The target is the bacterial cation tolerance protein CutA.

Target sequence: MDLLAVFTTVANQGQADALARAAVEQRLAACVQTEAVRSTYRWHDEVTCEPEVRLMFKTSRARYPALEVLLLEQHPYELPAVFALPVVGATPEYLAWLRESLSA

Starting minibinder: SPIREGMTALEVVRTLRRVAREIGARMRPADQRRFLREQRRLFRPVARALRRLALQGAPDAEIRRGVLEAAEPMIARQERGAARVNQ

Co-folded model of the target and the binder:
């Protein structure tokens, strides 16, 4: 499977825009979508809920190692969550566009 | 060595970061902050090597070698840190 949806979360839209721009400019993602979310999690024995911005990067398996490393290097969090889901199907035209966007 | 034959370049990177955190967790707070800051600095050339070689289309074995070469200072610092916390 060649297409992945990769997710990470940042504190605000400015941080999201910076990561998205870096990934697309370096051809590590064909596109990046962002959305406002609320994150609920346990921290120091308390359940916390905070607003965040989630990014979804569309990329290939071949580019994923470089994308992960870019995120680890430039992410504003000390321990960012980064994970990927396989895209099990897509239209041929969309896949062609993605390939062209990731090519130098 | 926590780096094993057969690991991909990405697995090597993940291992280097995990080992740094494990060593740092055993340090006194001030030492931990200095150590982890230094590890982040030493990681930058490792990240650049992986990105450059991957974008060039290099096979994983070549990327892994480039990563390990760039990581020599990071690994050396981890080894010194591990020796202190294991005493």
């Amino acid at each position: 499977m060649d297409l992945l949806a990769v997710f990470t979360t940042v504190a605000n839209q400015g941080q999201a825009d910076a990561l998205a721009r870096a990934a697309v400019e370096q051809r590590l993602a064909a596109c990046v979508q962002t959305e406002a979310v609320r994150s609920t999690y346990r921290w120091h024995d308390e359940v916390t809920c905070e607003p965040e911005v989630r990014l979804m990067f569309k990329t290939s398996r071949a580019r994923y190692p470089a994308l992960e490393v870019l995120l680890l290097e430039q992410h504003p969090y000390e321990l960012p969550a980064v994970f990927a889901l396989p895209v099990v199907g897509a239209t041929p035209e969309y896949l062609a566009w993605l390939r062209e966007s990731l090519s130098a | 060595s926590p780096i094993r034959e057969g690991m991909t370049a990405l697995e090597v990177v993940r291992t280097l970061r995990r080992v740094a955190r494990e060593i740092g967790a055993r340090m006194r707070p001030a030492d931990q902050r200095r150590f982890l800051r230094e590890q982040r600095r030493l990681f930058r050339p490792v990240a650049r090597a992986l990105r450059r070689l991957a974008l060039q289309g290099a096979p994983d074995a070549e990327i892994r070698r480039g990563v390990l070469e760039a990581a020599e200072p990071m690994i050396a610092r981890q080894e010194r840190g591990a020796a202190r916390v294991n005493q």

All structures and binding changes here are computed predictions, not laboratory measurements.

## Design 1: L10K

Problem: Binder L10, in helix 1, rests against target Y64, P65 and E68. What does L10K do?

Solution: Predicted affinity falls sharply, and the parent stays. The binder cannot be placed confidently, perhaps because a charge is costly where leucine supplied nonpolar packing.

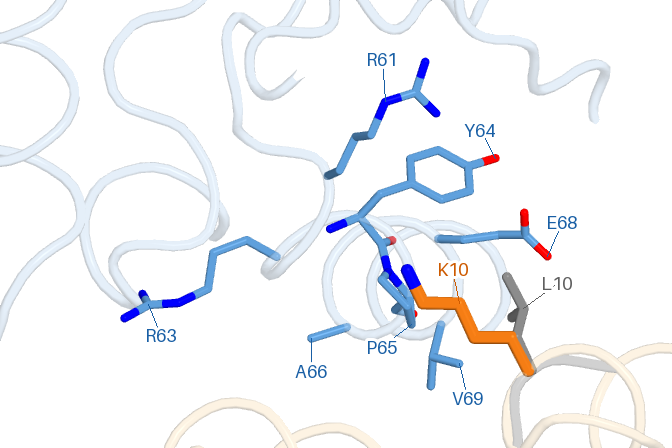
L10K is overlaid on the parent's pose near target Y64, P65 and E68, with the old side chain gray, the new orange and target residues blue. Here and below, any dashes link polar atoms that lie close in one sampled model; some don't hold up in repeat predictions, and the text doesn't count them.

## Design 2: L50R+A54V

Problem: In binder helix 2, L50 contacts target P65, A66 and V69, while binder A54 grazes target A66. How does L50R+A54V fare?

Solution: It ranks far lower and is dropped, with no reliable binding arrangement. Arginine probably suits this nonpolar patch poorly, though either mutation could be responsible.

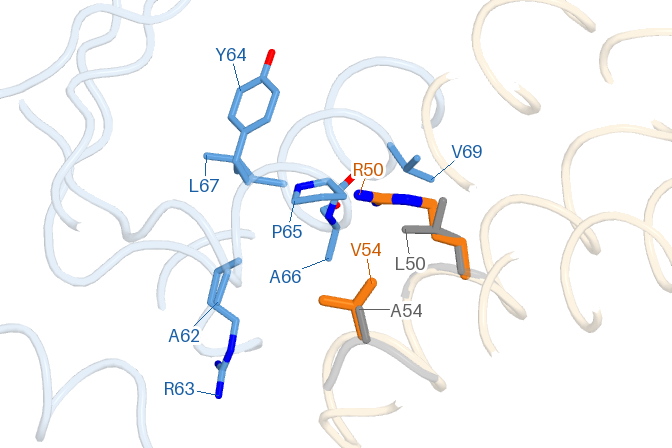
L50R+A54V is overlaid on the parent's pose near target P65, A66 and V69.

## Design 3: L10Y

Problem: What if L10Y replaces the binder's leucine beside target Y64, P65 and E68 with an aromatic ring?

Solution: The design greatly underperforms in silico, so L10 stays. Its placement is uncertain, and tyrosine may be too bulky or polar here.

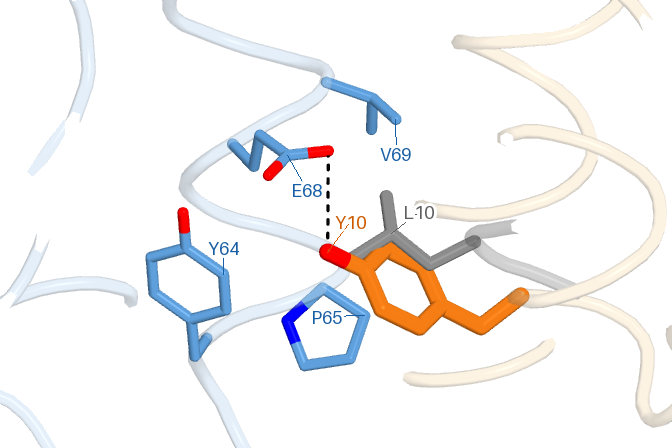
L10Y appears with target Y64, P65, E68 and V69.

## Design 4: R21K

Problem: Binder R21, in helix 1, only brushes target L79. Does R21K matter?

Solution: Predicted affinity is about unchanged, and the parent stays. Lysine makes no lasting contact, and gains and losses elsewhere may cancel.

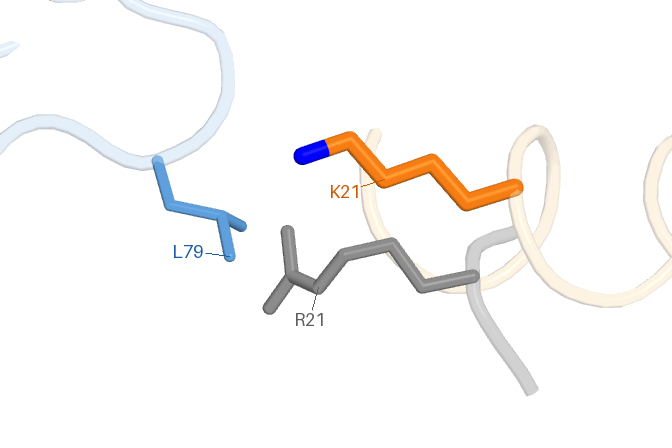
R21K is shown with target L79.

## Design 5: L50F

Problem: Binder L50 lies against target P65, A66 and V69. What follows from L50F?

Solution: The design is predicted to bind far more tightly and becomes the parent. Phenylalanine meets the same residues, probably covering their nonpolar surface more fully. Among other shifts, binder R17 gains a hydrogen bond to the backbone of target L72.

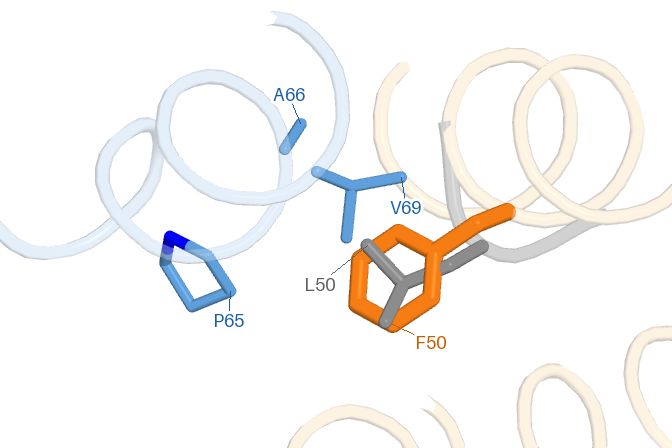
L50F appears with target P65, A66 and V69.

## Design 6: R14K

Problem: Binder R14, in helix 1, forms a salt bridge with target E68. How does R14K, which preserves the charge, compare?

Solution: It ranks far lower, and R14 stays. The bridge survives, but binder V13 loses target V69, and binder R51 loses target Q26 and L28. Arginine's reach and broad charged tip may help position the binder.

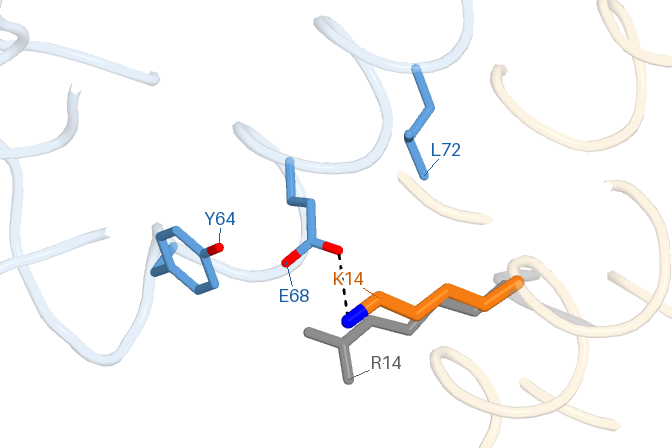
R14K is shown with target Y64, E68 and L72.

## Design 7: F50I

Problem: Binder F50 covers target P65, A66 and V69. What happens with F50I?

Solution: Predicted affinity falls, so F50 remains. Isoleucine reaches target P65 and V69 but misses A66, suggesting that a smaller, branched side chain covers the patch less well.

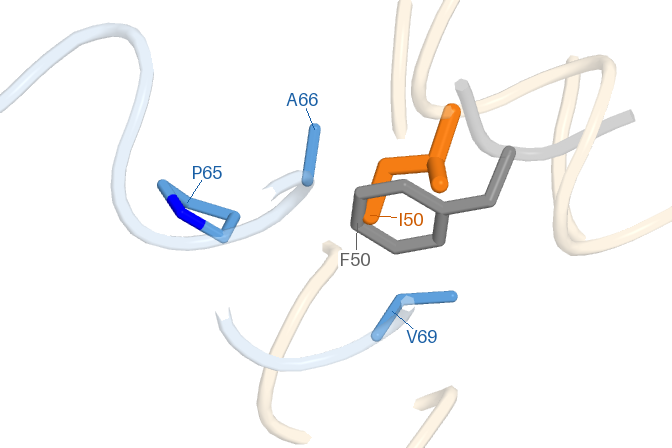
F50I appears with target P65, A66 and V69.

## Design 8: R14W+F43Q

Problem: Binder R14 pairs with target E68, and binder F43, in helix 2, leans on target L72 and E73. Where does R14W+F43Q rank?

Solution: Far lower, and neither mutation is kept. Tryptophan touches and hydrogen-bonds to target E68 without a salt bridge, while glutamine only skims target L72 and E73. Lost charge pairing and reduced packing may both contribute.

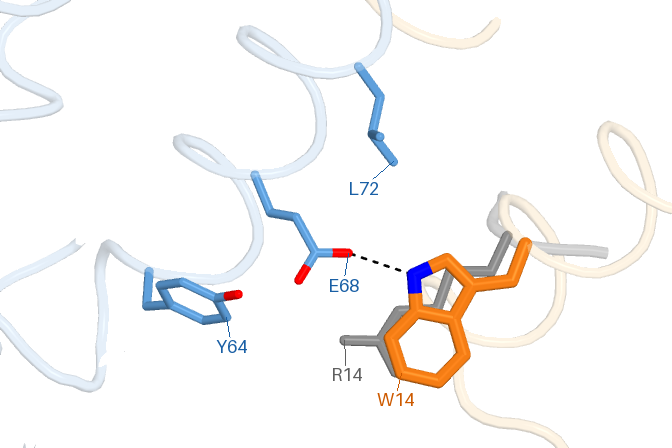
R14W is shown with target Y64, E68 and L72.

## Design 9: R17V+A47S

Problem: Binder R17, in helix 1, touches target L72 and hydrogen-bonds to its backbone. Binder A47, in helix 2, contacts target E73. What does R17V+A47S do?

Solution: It outperforms the parent in silico and replaces it. Valine has no stable contact, but serine adds a hydrogen bond to target E73, and binder R21 gains one to the backbone of target E78. These bonds may explain the gain, though neither mutation can be credited alone.

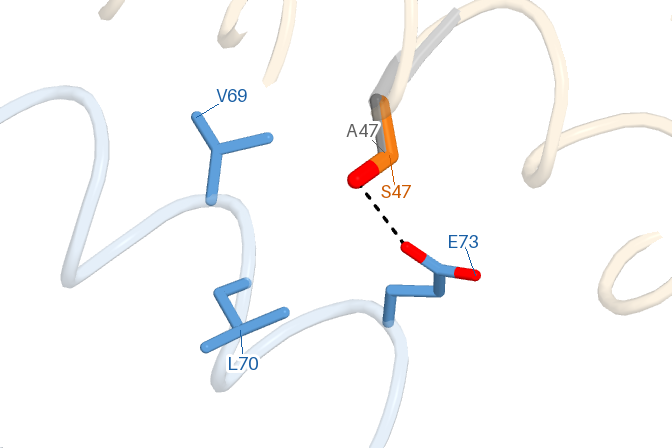
A47S appears with target V69, L70 and E73.

## Design 10: R14K

Problem: Binder R14 still bridges to target E68. How does R14K fare in this parent?

Solution: The design is predicted to bind more weakly and is dropped. Lysine lies against target E68 and keeps the bridge, so the contacts do not explain the decline.

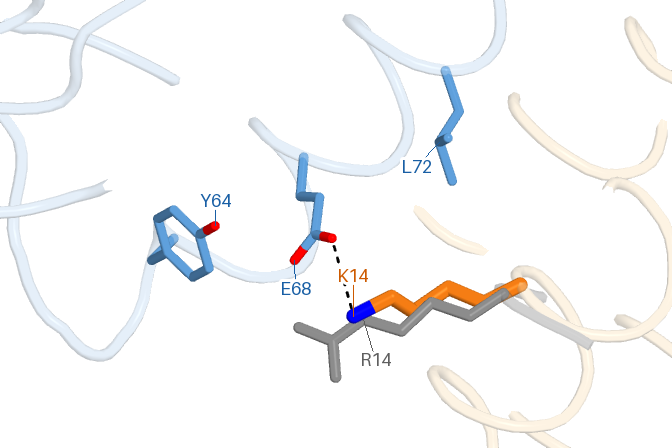
R14K is shown with target Y64, E68 and L72.

## Design 11: R14V

Problem: What if R14V makes the binder's partner for target E68 small and nonpolar?

Solution: Predicted affinity falls, and R14 stays. Valine merely grazes target E68 and L72, apparently lacking both the reach and the charge this position favors.

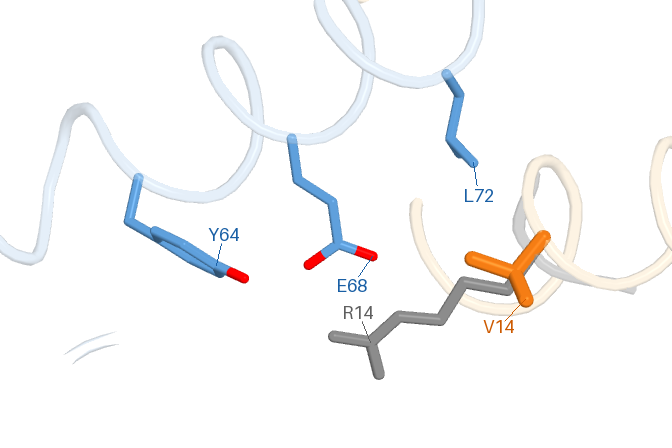
R14V appears with target Y64, E68 and L72.

## Design 12: R51Y

Problem: Binder R51, in helix 2, hydrogen-bonds to target Q26, contacts target L28, A66 and L70, and forms a salt bridge with target E73. How does R51Y compare?

Solution: It underperforms heavily in silico and is discarded. Tyrosine touches target Q26, L28 and L70, but a hydrogen bond replaces the bridge, and binder L55 loses target L28. Arginine's combination of a long stem and a charged tip probably matters.

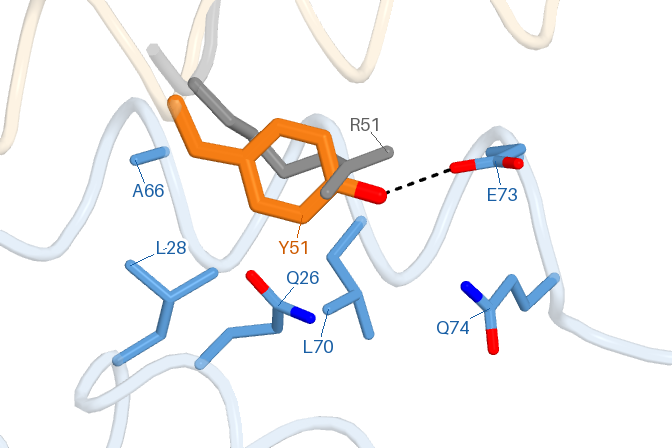
R51Y is shown with target Q26, L28, L70 and E73.

## Design 13: G66Q

Problem: Binder G66, in helix 3, has no consistent target contact. What does G66Q change?

Solution: The design ranks about level with the parent, which stays. Glutamine also finds no partner, presumably because it lies away from the interface.

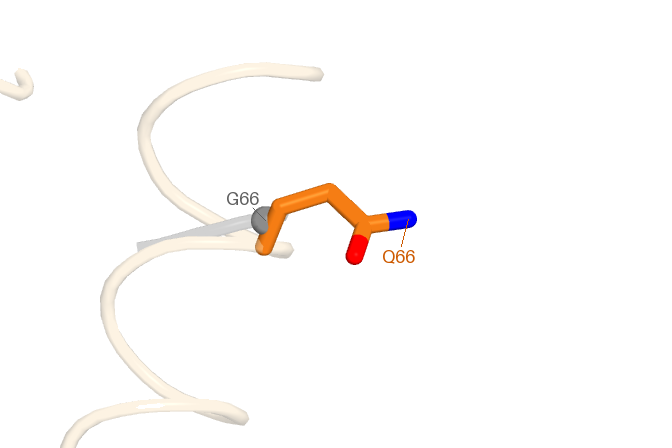
G66Q is shown with no target residue close enough to draw.

## Design 14: S47H

Problem: Binder S47 touches and hydrogen-bonds to target E73. What comes of S47H?

Solution: Predicted affinity falls steeply, so S47 remains. Histidine hydrogen-bonds to target Q26 and E73 and reaches target V69 and L70. However, binder R51 loses its salt bridge and its contacts with target A66 and L70, suggesting that the larger ring crowds a valuable neighbor.

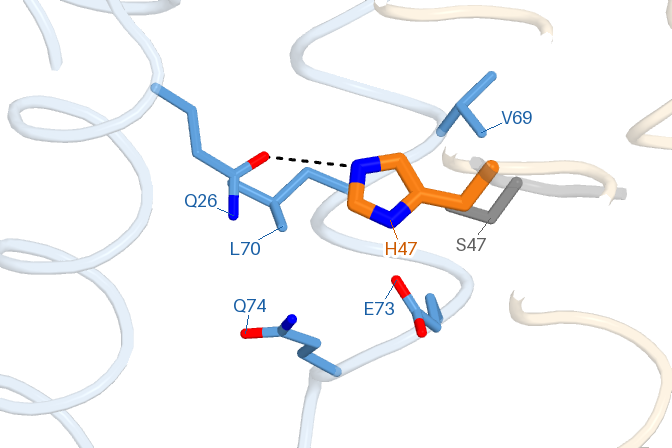
S47H appears with target Q26, V69, L70 and E73.

## Design 15: L10A+V13I

Problem: In helix 1, binder L10 meets target P65 and E68, and binder V13 meets target V69. How does L10A+V13I fare?

Solution: It is predicted to bind far more weakly, and the parent stays. Isoleucine retains target V69, while alanine loses leucine's contacts. That lost packing is a plausible cause, although the two mutations are not separated.

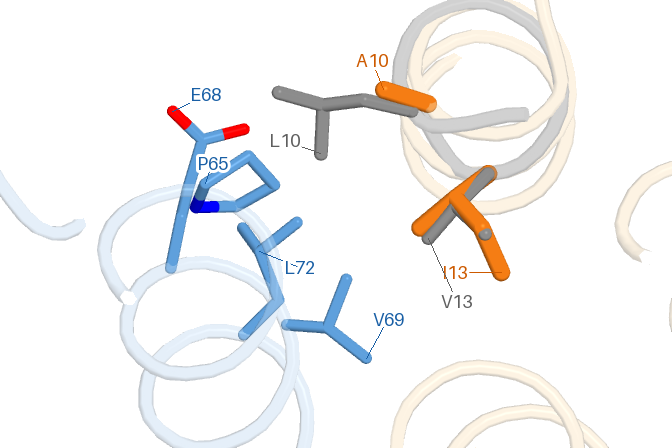
L10A+V13I is shown with target P65, E68 and V69.

## Design 16: A20R

Problem: Binder A20, in helix 1, makes no lasting target contact. What does A20R do?

Solution: Predicted affinity rises, and the mutation is kept. Binder R20 and R40 both gain salt bridges to target E78. The long, positive side chain likely helps by reaching an acidic group that alanine cannot.

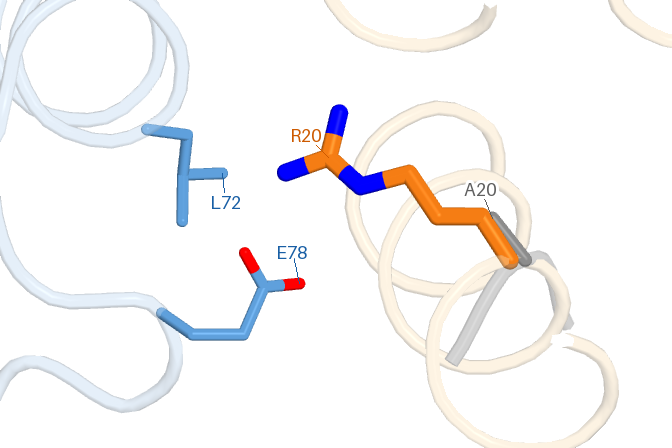
A20R appears with target L72 and E78.

## What the target favors

The best design carries R17V+A20R+A47S+L50F and ranks far higher than the start, with a confidently predicted interface.

Final sequence: SPIREGMTALEVVRTLVRVRREIGARMRPADQRRFLREQRRLFRPVSRAFRRLALQGAPDAEIRRGVLEAAEPMIARQERGAARVNQ

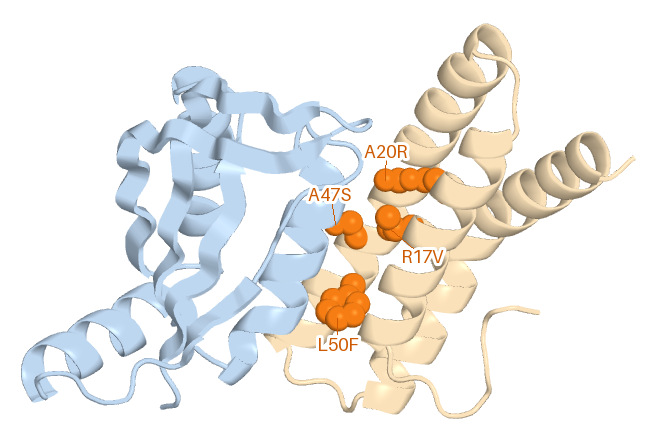
The final complex shows the target in pale blue and the binder in pale orange, with side chains that differ from the start as orange spheres.

The predictions favor an interface carried by binder helices 1 and 2, with nonpolar side chains of suitable size. Phenylalanine at binder position 50 suits target P65, A66 and V69 better than leucine or isoleucine, and leucine is preferred at position 10, beside target P65 and E68. Binder V13, F43 and L55 add packing, though none is tested alone.

Around this patch, the predictions favor arginines facing acidic residues: binder R14 with target E68, binder R51 with target E73, and binder R20 and R40 with target E78. A small hydrogen-bonding residue, serine, fits binder position 47 beside target E73.

They disfavor lysine or tyrosine at binder position 10, tyrosine at 51, a bulky histidine at 47, and replacing R14, even with a lysine that keeps its salt bridge.